# Notebook: an antibody Fv against a DUF5348 domain-containing protein

The target was a DUF5348 domain-containing protein from Paenibacillaceae; the chain shown may be one domain of it. The binder was an antibody Fv, a paired VH and VL.

Target sequence: MRKNAFLTYDPSKDQWGVKLRGRWYRMSCGERFGLKIGRTYVGCRLELDTTWYVELPDNTRFILHPRSAYSVSVEA

Starting binder sequence: VH: EVKLVESGGGLVKPGGSLKLSCAASGFTVNDYFMSWIRQTPEKRLEWVATISGVKSYTYYPDSVKGRFTISKDNARNTLYLQMSSLRSGDTALYYCTRDDVDILAMDVWGQGTTVTVSS VL: DVLMTQTPLSLPVSLGDQASISCRSSQSLDNGITAILLEWYLQKPGQSPKLLIYKVSDRFSGVPDRFSGSGSGTDFTLKISRVEAEDLGVYYCFQATGEPETFGSGTKLEIK

Backbone model:
């Protein structure tokens, strides 16, 4: 598991991804990762409806803003 | 070489309209977040508008929302700012900018085009 | 709106001096979720602004290591360890964490 990666938006492809060891990896809909909230990582799943969001364990939709970078934990 | 060149500035009366252009070379405008930033006569910098890449989402501060429209022409690789209902407070040097995907910051700026709103 | 207050407004220095420029936001840029998008730009006389620092402390490509950024919450600092003539101009901080994105008022670095 890799902590403190950044989930960022690729405007050229309308995709989200993470950069690991200098290489950018696209995150697909349905992929799971940890979203850093405060000091903890909360498990979530990337999804697309009318906008990009992550689904949290309590089924809350957390809207991703394309101009933001999110701290995440991902499997290498 | 990556370059941005603004044009279309000029003198306009309050309530008037003006369309600015920003010609890009060395990269594809539609692949990036592109913005307009203005510098007032007092040398303050203000964000004016942003357009996203292929989805073309647009963002504006309240001070220009409803009066300004950011757009692009992919065939000409050119960014535009359509300004209407101009006020004296819109007098500024207008820059176009590109955001880098990885750093999320304005890594390329043009030299600017001047808009003067005066009676 | 997030107000960005820079101090000092003018910073007279001698070449070789250390310089420090402060930027304070009216509300925290650390929301516990997103990266802090706090940047520093230098505008030399007659030029457009140029990026120096992004994400609080990361130097843009080609920026000398005498420039360093730091800070968190509401308080951010740009330091120049040894001022050179090419460093003179107006420094602006900029935040893109909160909407609308906002610039600081600027700090003019000039020779005594």
């Amino acid at each position: 598991m890799r902590k403190n990666a950044f989930l960022t938006y690729d405007p050229s492809k309308d995709q989200w991804g993470v950069k690991l060891r200098g290489r950018w990896y696209r995150m697909s809909c349905g992929e799971r990762f940890g979203l850093k909230i405060g000091r903890t990582y909360v498990g979530c799943r990337l999804e697309l409806d009318t906008t990009w969001y992550v689904e949290l364990p309590d089924n809350t939709r957390f809207i991703l803003h394309p101009r933001s970078a999110y701290s995440v934990s991902v499997e290498a | 070489e990556v370059k941005l060149v603004e044009s279309g500035g000029g003198l306009v009366k309050p309530g008037g309209s003006l369309k600015l252009s920003c010609a890009a070379s060395g990269f594809t405008v539609n692949d990036y977040f592109m913005s307009w930033i203005r510098q007032t006569p007092e040398k303050r910098l203000e964000w004016v508008a942003t357009i996203s890449g292929v989805k073309s989402y647009t963002y504006y501060p309240d001070s220009v929302k409803g009066r300004f429209t950011i757009s692009k022409d992919n065939a000409r690789n050119t960014l535009y700012l359509q300004m209407s209902s101009l006020r004296s407070g819109d007098t500024a040097l207008y820059y176009c900018t590109r955001d880098d995907v990885d750093i999320l910051a304005m890594d390329v700026w043009g030299q600017g085009t001047t808009v003067t709103v005066s009676s | 709106d997030v107000l960005m207050t820079q101090t000092p407004l003018s910073l007279p220095v001698s070449l070789g001096d250390q310089a420090s420029i402060s930027c304070r936001s009216s509300q925290s840029l650390d929301n516990g979720i997103t990266a802090i998008l706090l940047e520093w730009y230098l505008q030399k006389p007659g030029q457009s602004p140029k990026l120096l620092i992004y994400k609080v402390s990361d130097r843009f490509s080609g920026v000398p290591d005498r420039f360093s950024g730091s800070g968190s919450g509401t308080d951010f600092t740009l330091k120049i360890s040894r001022v050179e003539a090419e460093d003179l101009g107006v420094y602006y901080c900029f935040q893109a964490t909160g909407e609308p994105e906002t610039f600081g008022s600027g700090t003019k670095l000039e020779i005594k």

Both the complexes and the binding outcomes described here were computed from models of target and binder; nothing was measured. Binder residues carry the prefix H: or L:, and target residues are called target residues. Numbering runs sequentially along each chain, not by an antibody scheme.

## The site

The modeled epitope combined strand residues, such as target F6, Y9 and D14, with loop residues, such as target P11, S12, R67, S68 and A69. It was mixed in character: aromatic rings and prolines beside an arginine, an aspartate and small polar groups.

In the starting model, the heavy chain covered the P11 side. H:F33 sat against target Y9, P11, P66 and R67. H:V54 packed on target S12 and paired backbone to backbone with P11, while H:K55 lay near the oppositely charged D14. The light chain's first CDR loop ran along the other side: L:I33 met target F62 and Y70, and L:A35 touched F6 and made a backbone-to-backbone hydrogen bond with A69. L:E101 formed a salt bridge with target R67.

## Round 1: H:S52→I with L:L37→Q

The first round carried two substitutions. H:S52, in CDR-H2, had no steady contact with the target. L:L37, in CDR-L1, only grazed target R67.

Together they were predicted to be strongly advantageous, and the pair became the baseline. H:I52 now packed on target Y9 and P66, whereas L:Q37 still made only slight contact with R67. Elsewhere, H:D99 gained a salt bridge with R67 and H:Y59 lost its packing there. Isoleucine probably helped by offering greasy surface to a tyrosine ring and a proline, but the round could not divide the credit between the two changes.

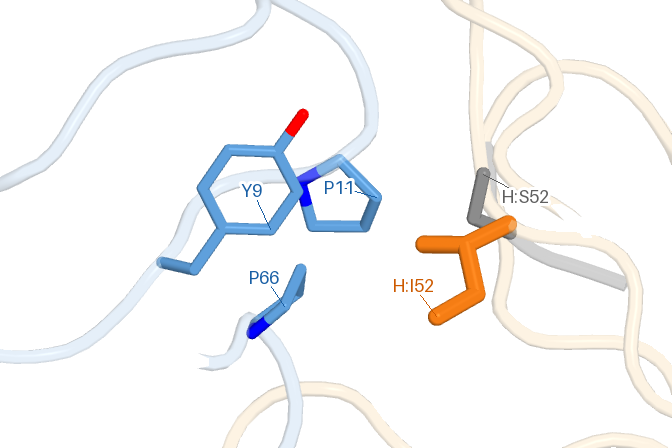
H:S52→I, with the old side chain in gray, the new one in orange and target residues Y9, P11 and P66 in blue. Throughout, dashed lines are the polar contacts of just the one model drawn; the text counts only contacts that most of the models share.

## Round 2: H:D31→L with H:I52→S

Two heavy-chain substitutions came next. H:D31, in CDR-H1, packed on target S12. H:I52 packed on Y9 and P66, and this change restored the serine found there at the start.

The pair was predicted to be severely damaging, so the baseline stood. The model did not settle on a trustworthy placement for this variant, so no new contacts could be read. Loss of the isoleucine's hydrophobic surface is a plausible contributor, but H:D31→L changed at the same time and its share is unknown.

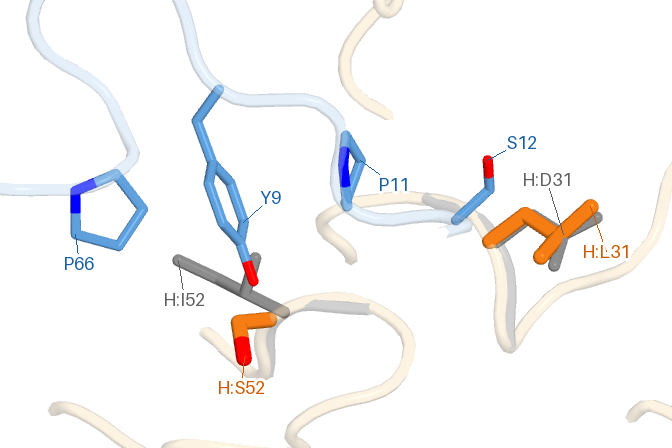
H:I52→S and H:D31→L, laid onto the earlier design's pose, with target residues Y9, P11, S12 and P66.

## Round 3: H:V54→P with H:L104→I

H:V54, in CDR-H2, packed on target S12 and shared a backbone-to-backbone hydrogen bond with P11. H:L104, in CDR-H3, used its own backbone to hydrogen-bond to R67. Both were replaced in this round.

A large predicted loss followed, and the baseline was kept. H:P54 merely brushed P11 and S12, without the former backbone bond. H:I104 packed on R67 but no longer made its hydrogen bond. Proline's constrained backbone, with its reduced capacity for hydrogen bonding, fits poorly with a position that had relied on such a bond. That is an inference, and the isoleucine may have contributed too.

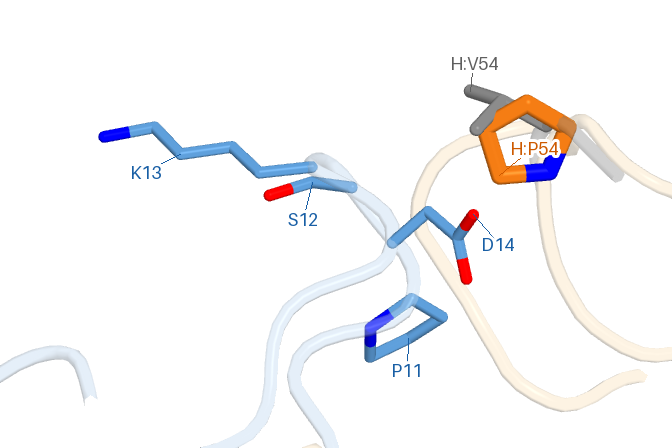
H:V54→P, with target residues P11, S12, K13 and D14.

## Round 4: H:D99→T

H:D99, in CDR-H3, held a salt bridge with target R67. The substitution replaced its charged side chain with a small, neutral, polar one.

This was a clear predicted gain, and H:T99 entered the baseline. The threonine hydrogen-bonded to R67, and H:Y57 newly packed on target Y9. Giving up a salt bridge would not ordinarily be expected to help. Threonine preserved a polar link to the arginine, but the contacts do not fully explain the improvement.

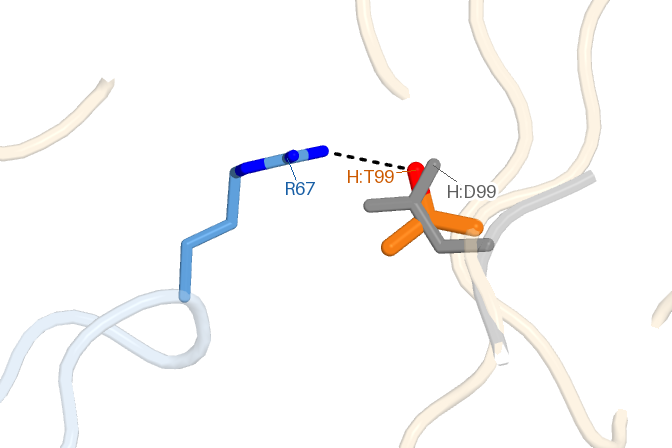
H:D99→T, with target residue R67.

## Round 5: L:Q37→F

By this point L:Q37 was doing more than at first: its side chain hydrogen-bonded to the backbone of target R67. The substitution put a large aromatic ring in its place.

The change was predicted to be damaging, and glutamine stayed. L:F37 packed on target S68 and A69, while H:F33 lost its contact with Y9. Phenylalanine cannot make a side-chain hydrogen bond of the kind glutamine had made, and the added packing apparently did not compensate.

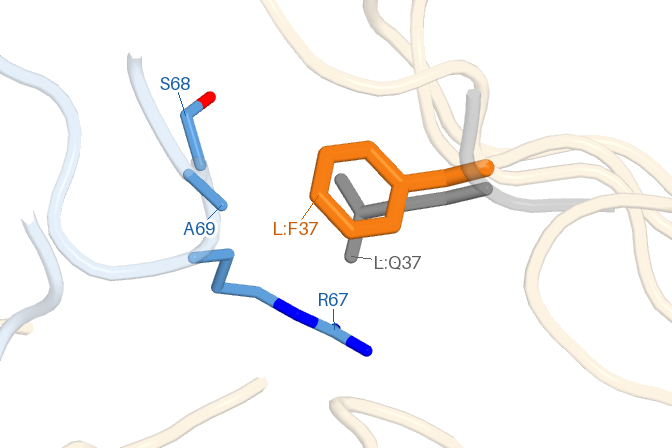
L:Q37→F, with target residues R67, S68 and A69.

## Round 6: H:Y32→F

H:Y32, in CDR-H1, lightly touched target P11. The substitution removed only the hydroxyl and left the aromatic ring.

It was predicted to be tolerated, with essentially no change, and was not carried forward. H:F32 made the same light contact with P11. The hydroxyl had no listed contact with the target, so its removal plausibly cost little.

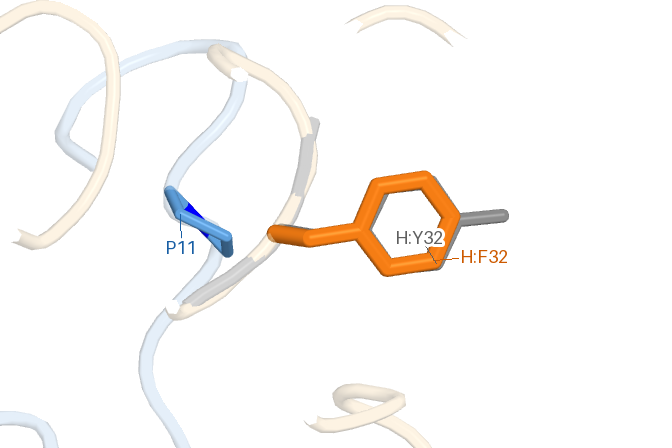
H:Y32→F, with target residue P11.

## Round 7: L:A35→L

L:A35, in CDR-L1, packed on target F6 and made a backbone-to-backbone hydrogen bond with A69. The substitution enlarged its side chain while keeping it nonpolar.

The result was a predicted gain, and H:T99 was joined in the baseline by L:L35. Leucine packed on both F6 and A69 and kept the backbone bond; H:I52 also picked up packing on R67. The likely reason is simple: a larger hydrophobic side chain covered more of a nonpolar patch.

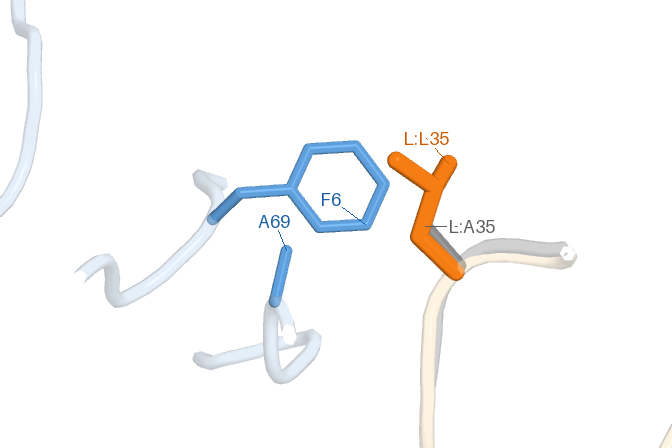
L:A35→L, with target residues F6 and A69.

## Round 8: H:K55→Y with L:L35→D

H:K55, in CDR-H2, packed on target D14. L:L35 packed on F6 and A69 and held its backbone bond to A69. One substitution exchanged a positive charge for an aromatic ring; the other exchanged a hydrophobic side chain for a negative charge.

The combination was predicted to be severely damaging and was set aside. H:Y55 still packed on D14. L:D35 kept F6 and the backbone bond but lost its packing on A69. H:I52 lost R67, and L:I33 lost a backbone-to-backbone hydrogen bond with S71. An acidic group is a poor match for a nonpolar patch, but this round alone could not assign the damage to either substitution.

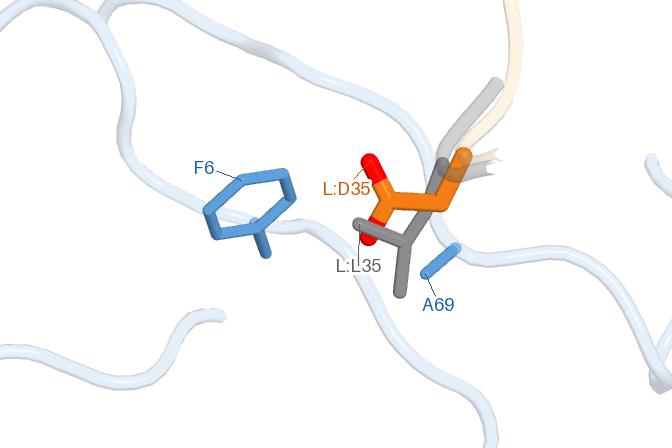
L:L35→D, with target residues F6 and A69.

## Round 9: H:V54→K

H:V54 was again the position altered, this time alone. It still packed on target S12 and paired with the backbone of P11. Lysine brought a long, positively charged side chain.

A predicted loss resulted, and valine was retained. H:K54 kept the backbone bond, but its packing moved from S12 to K13. Placing two positive charges near each other probably made the new neighbor unfavorable.

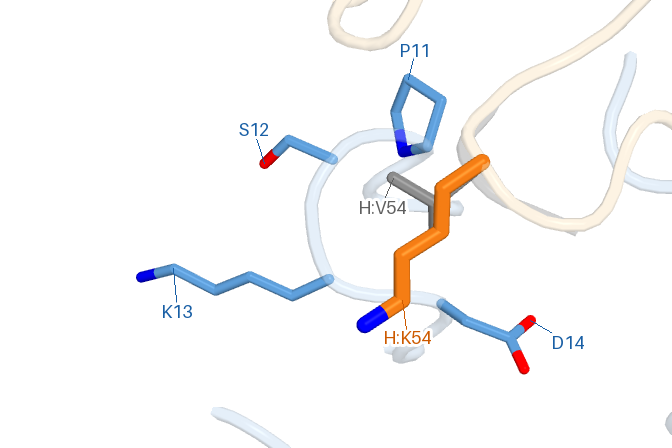
H:V54→K, with target residues P11, S12, K13 and D14.

## Round 10: L:L35→K

L:L35, packed on target F6 and A69, was replaced by lysine, which is long but carries a charge.

The substitution was predicted to be damaging, and the baseline did not move. L:K35 still packed on F6 and kept the backbone bond to A69, but its side chain no longer packed on A69. A charged end probably suits this nonpolar patch less well than leucine does.

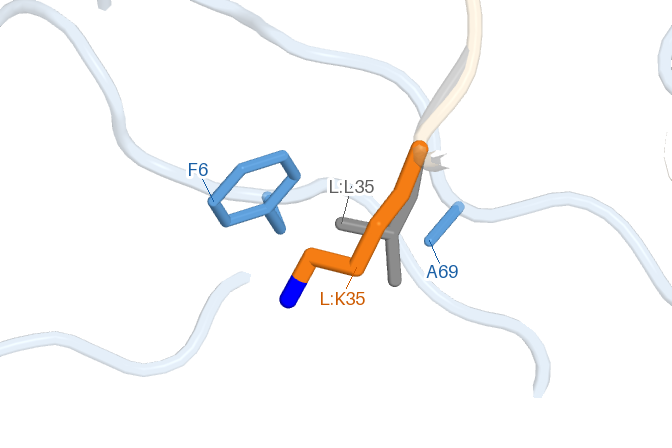
L:L35→K, with target residues F6 and A69.

## Round 11: H:Y57→F

H:Y57, in CDR-H2, packed on target Y9 and hydrogen-bonded to D14. Phenylalanine kept the ring but removed the hydroxyl.

The outcome was predicted to be nearly neutral, and tyrosine remained. H:F57 packed on Y9 and P66 without the bond to D14. H:Y59 regained R67, H:D102 paired with K19 and L:E99 paired with R67, while H:F33 lost Y9. The retained aromatic packing and new contacts may have offset the missing hydrogen bond.

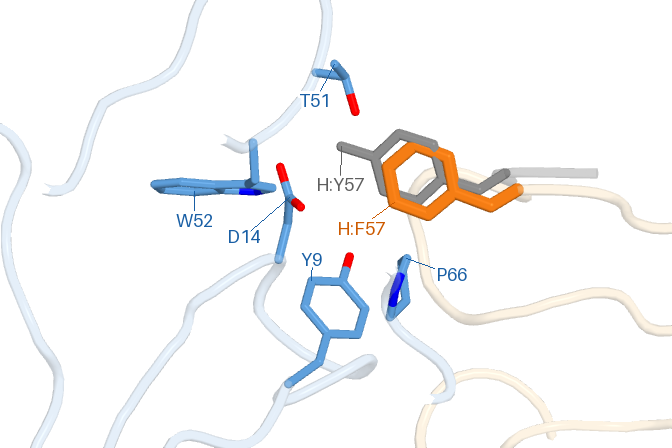
H:Y57→F, with target residues Y9, D14, T51, W52 and P66.

## Round 12: L:L35→D

Here aspartate replaced L:L35 by itself, with H:K55 left intact. The leucine's partners were again target F6 and A69.

Even alone, the substitution was predicted to be severely damaging, and it was rejected. L:D35 retained F6 and the backbone bond but not the packing on A69. A short, negatively charged side chain likely fits this nonpolar surface badly. It also follows that aspartate was enough to cause a large predicted loss in round 8, although the effect of H:K55→Y remained unresolved.

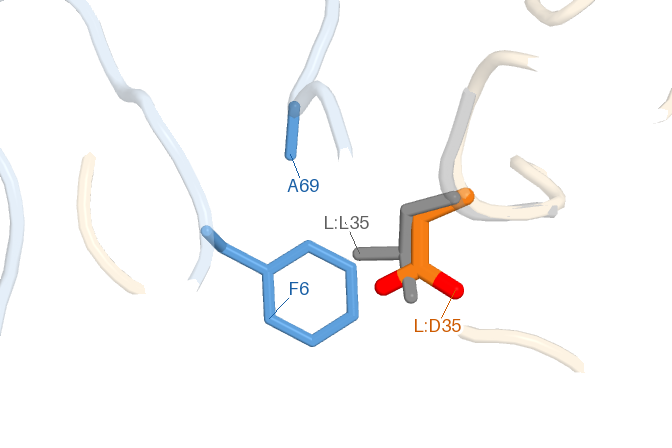
L:L35→D as a single substitution, with target residues F6 and A69.

## Round 13: L:L35→G

Glycine replaced L:L35, removing the side chain that had packed on target F6 and A69.

This was a predicted loss, so leucine held its place. L:G35 kept only the backbone bond to A69, and H:I52 lost its packing on R67. The backbone bond was evidently not sufficient in the model; the missing hydrophobic side chain is the likely cause.

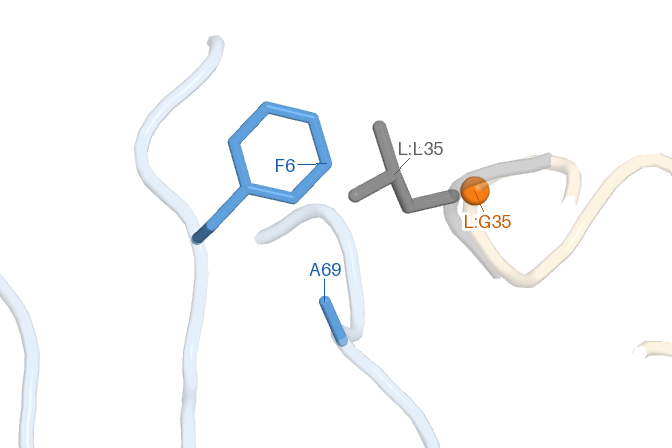
L:L35→G, with target residues F6 and A69.

## Round 14: H:S35→R

H:S35, in CDR-H1, made only marginal contact with target R67. Arginine introduced a much larger, positively charged side chain.

The substitution was predicted to be tolerated, with little net change, and the baseline stayed as it was. H:R35 had no steady target contact, while H:Y57 gained packing on P66. With the new side chain not engaging the target, a small effect is reasonable.

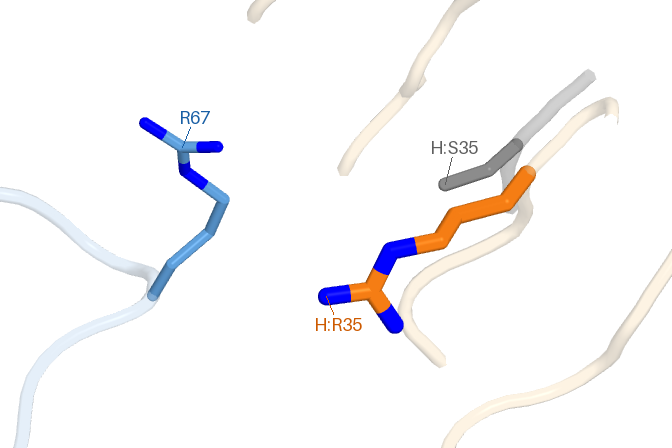
H:S35→R, with target residue R67.

## Round 15: H:L104→F

H:L104 lightly touched target R67 and A69. Phenylalanine offered a larger, aromatic side chain.

Its predicted effect was close to nil, and leucine was kept. H:F104 packed on target T8, R67 and A69, but H:F33 lost Y9 and H:I52 lost R67. The new contacts may simply have balanced those lost.

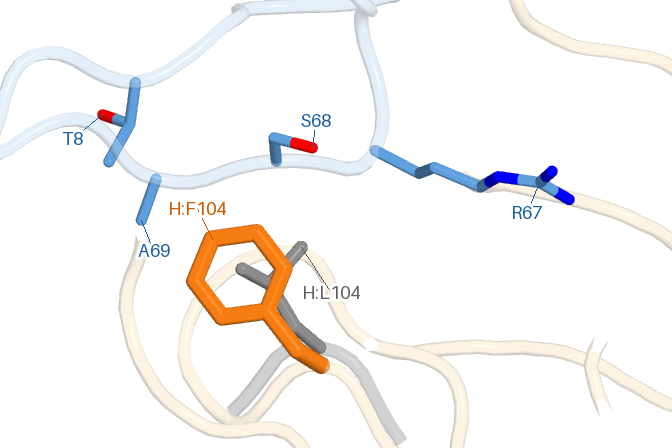
H:L104→F, with target residues T8, R67, S68 and A69.

## The best design

The best design was the baseline set in round 7. It differed from the start by H:S52→I, L:L37→Q, H:D99→T and L:A35→L, and its overall predicted gain was large.

Final binder sequence: VH: EVKLVESGGGLVKPGGSLKLSCAASGFTVNDYFMSWIRQTPEKRLEWVATIIGVKSYTYYPDSVKGRFTISKDNARNTLYLQMSSLRSGDTALYYCTRTDVDILAMDVWGQGTTVTVSS VL: DVLMTQTPLSLPVSLGDQASISCRSSQSLDNGITLIQLEWYLQKPGQSPKLLIYKVSDRFSGVPDRFSGSGSGTDFTLKISRVEAEDLGVYYCFQATGEPETFGSGTKLEIK

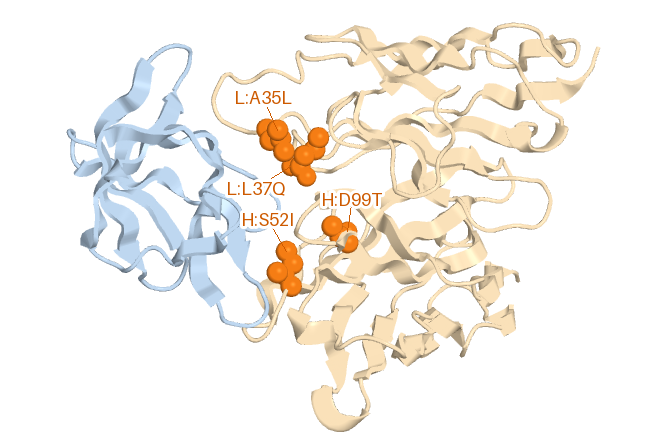
The whole final complex, with the target in pale blue, the binder in pale orange and the side chains that differ from the start as orange spheres.

## What this target wants from a binder

The predictions favor a nonpolar side chain at L:35, facing target F6 and A69. Leucine outperformed alanine, while glycine, lysine and especially aspartate fell behind it. Keeping the backbone bond to A69 did not rescue those three.

On the heavy chain, they favor a hydrophobic residue at H:52 against target Y9 and P66, though both rounds at that position included a second substitution. Valine is the safer choice at H:54, beside P11 and S12: lysine alone was unfavorable, and proline failed in combination with another change.

Near target R67, polar side chains did well. Threonine was favored over aspartate at H:99, and glutamine over phenylalanine at L:37. Aromatic packing at H:57 appeared more important than the tyrosine hydroxyl, and H:32 also accepted phenylalanine. H:35 and H:104 tolerated the single changes made there, so new bulk at those positions promises little by itself.

The main things to avoid are charge against the F6 and A69 patch, positive charge near K13, and new contacts bought by giving up established ones.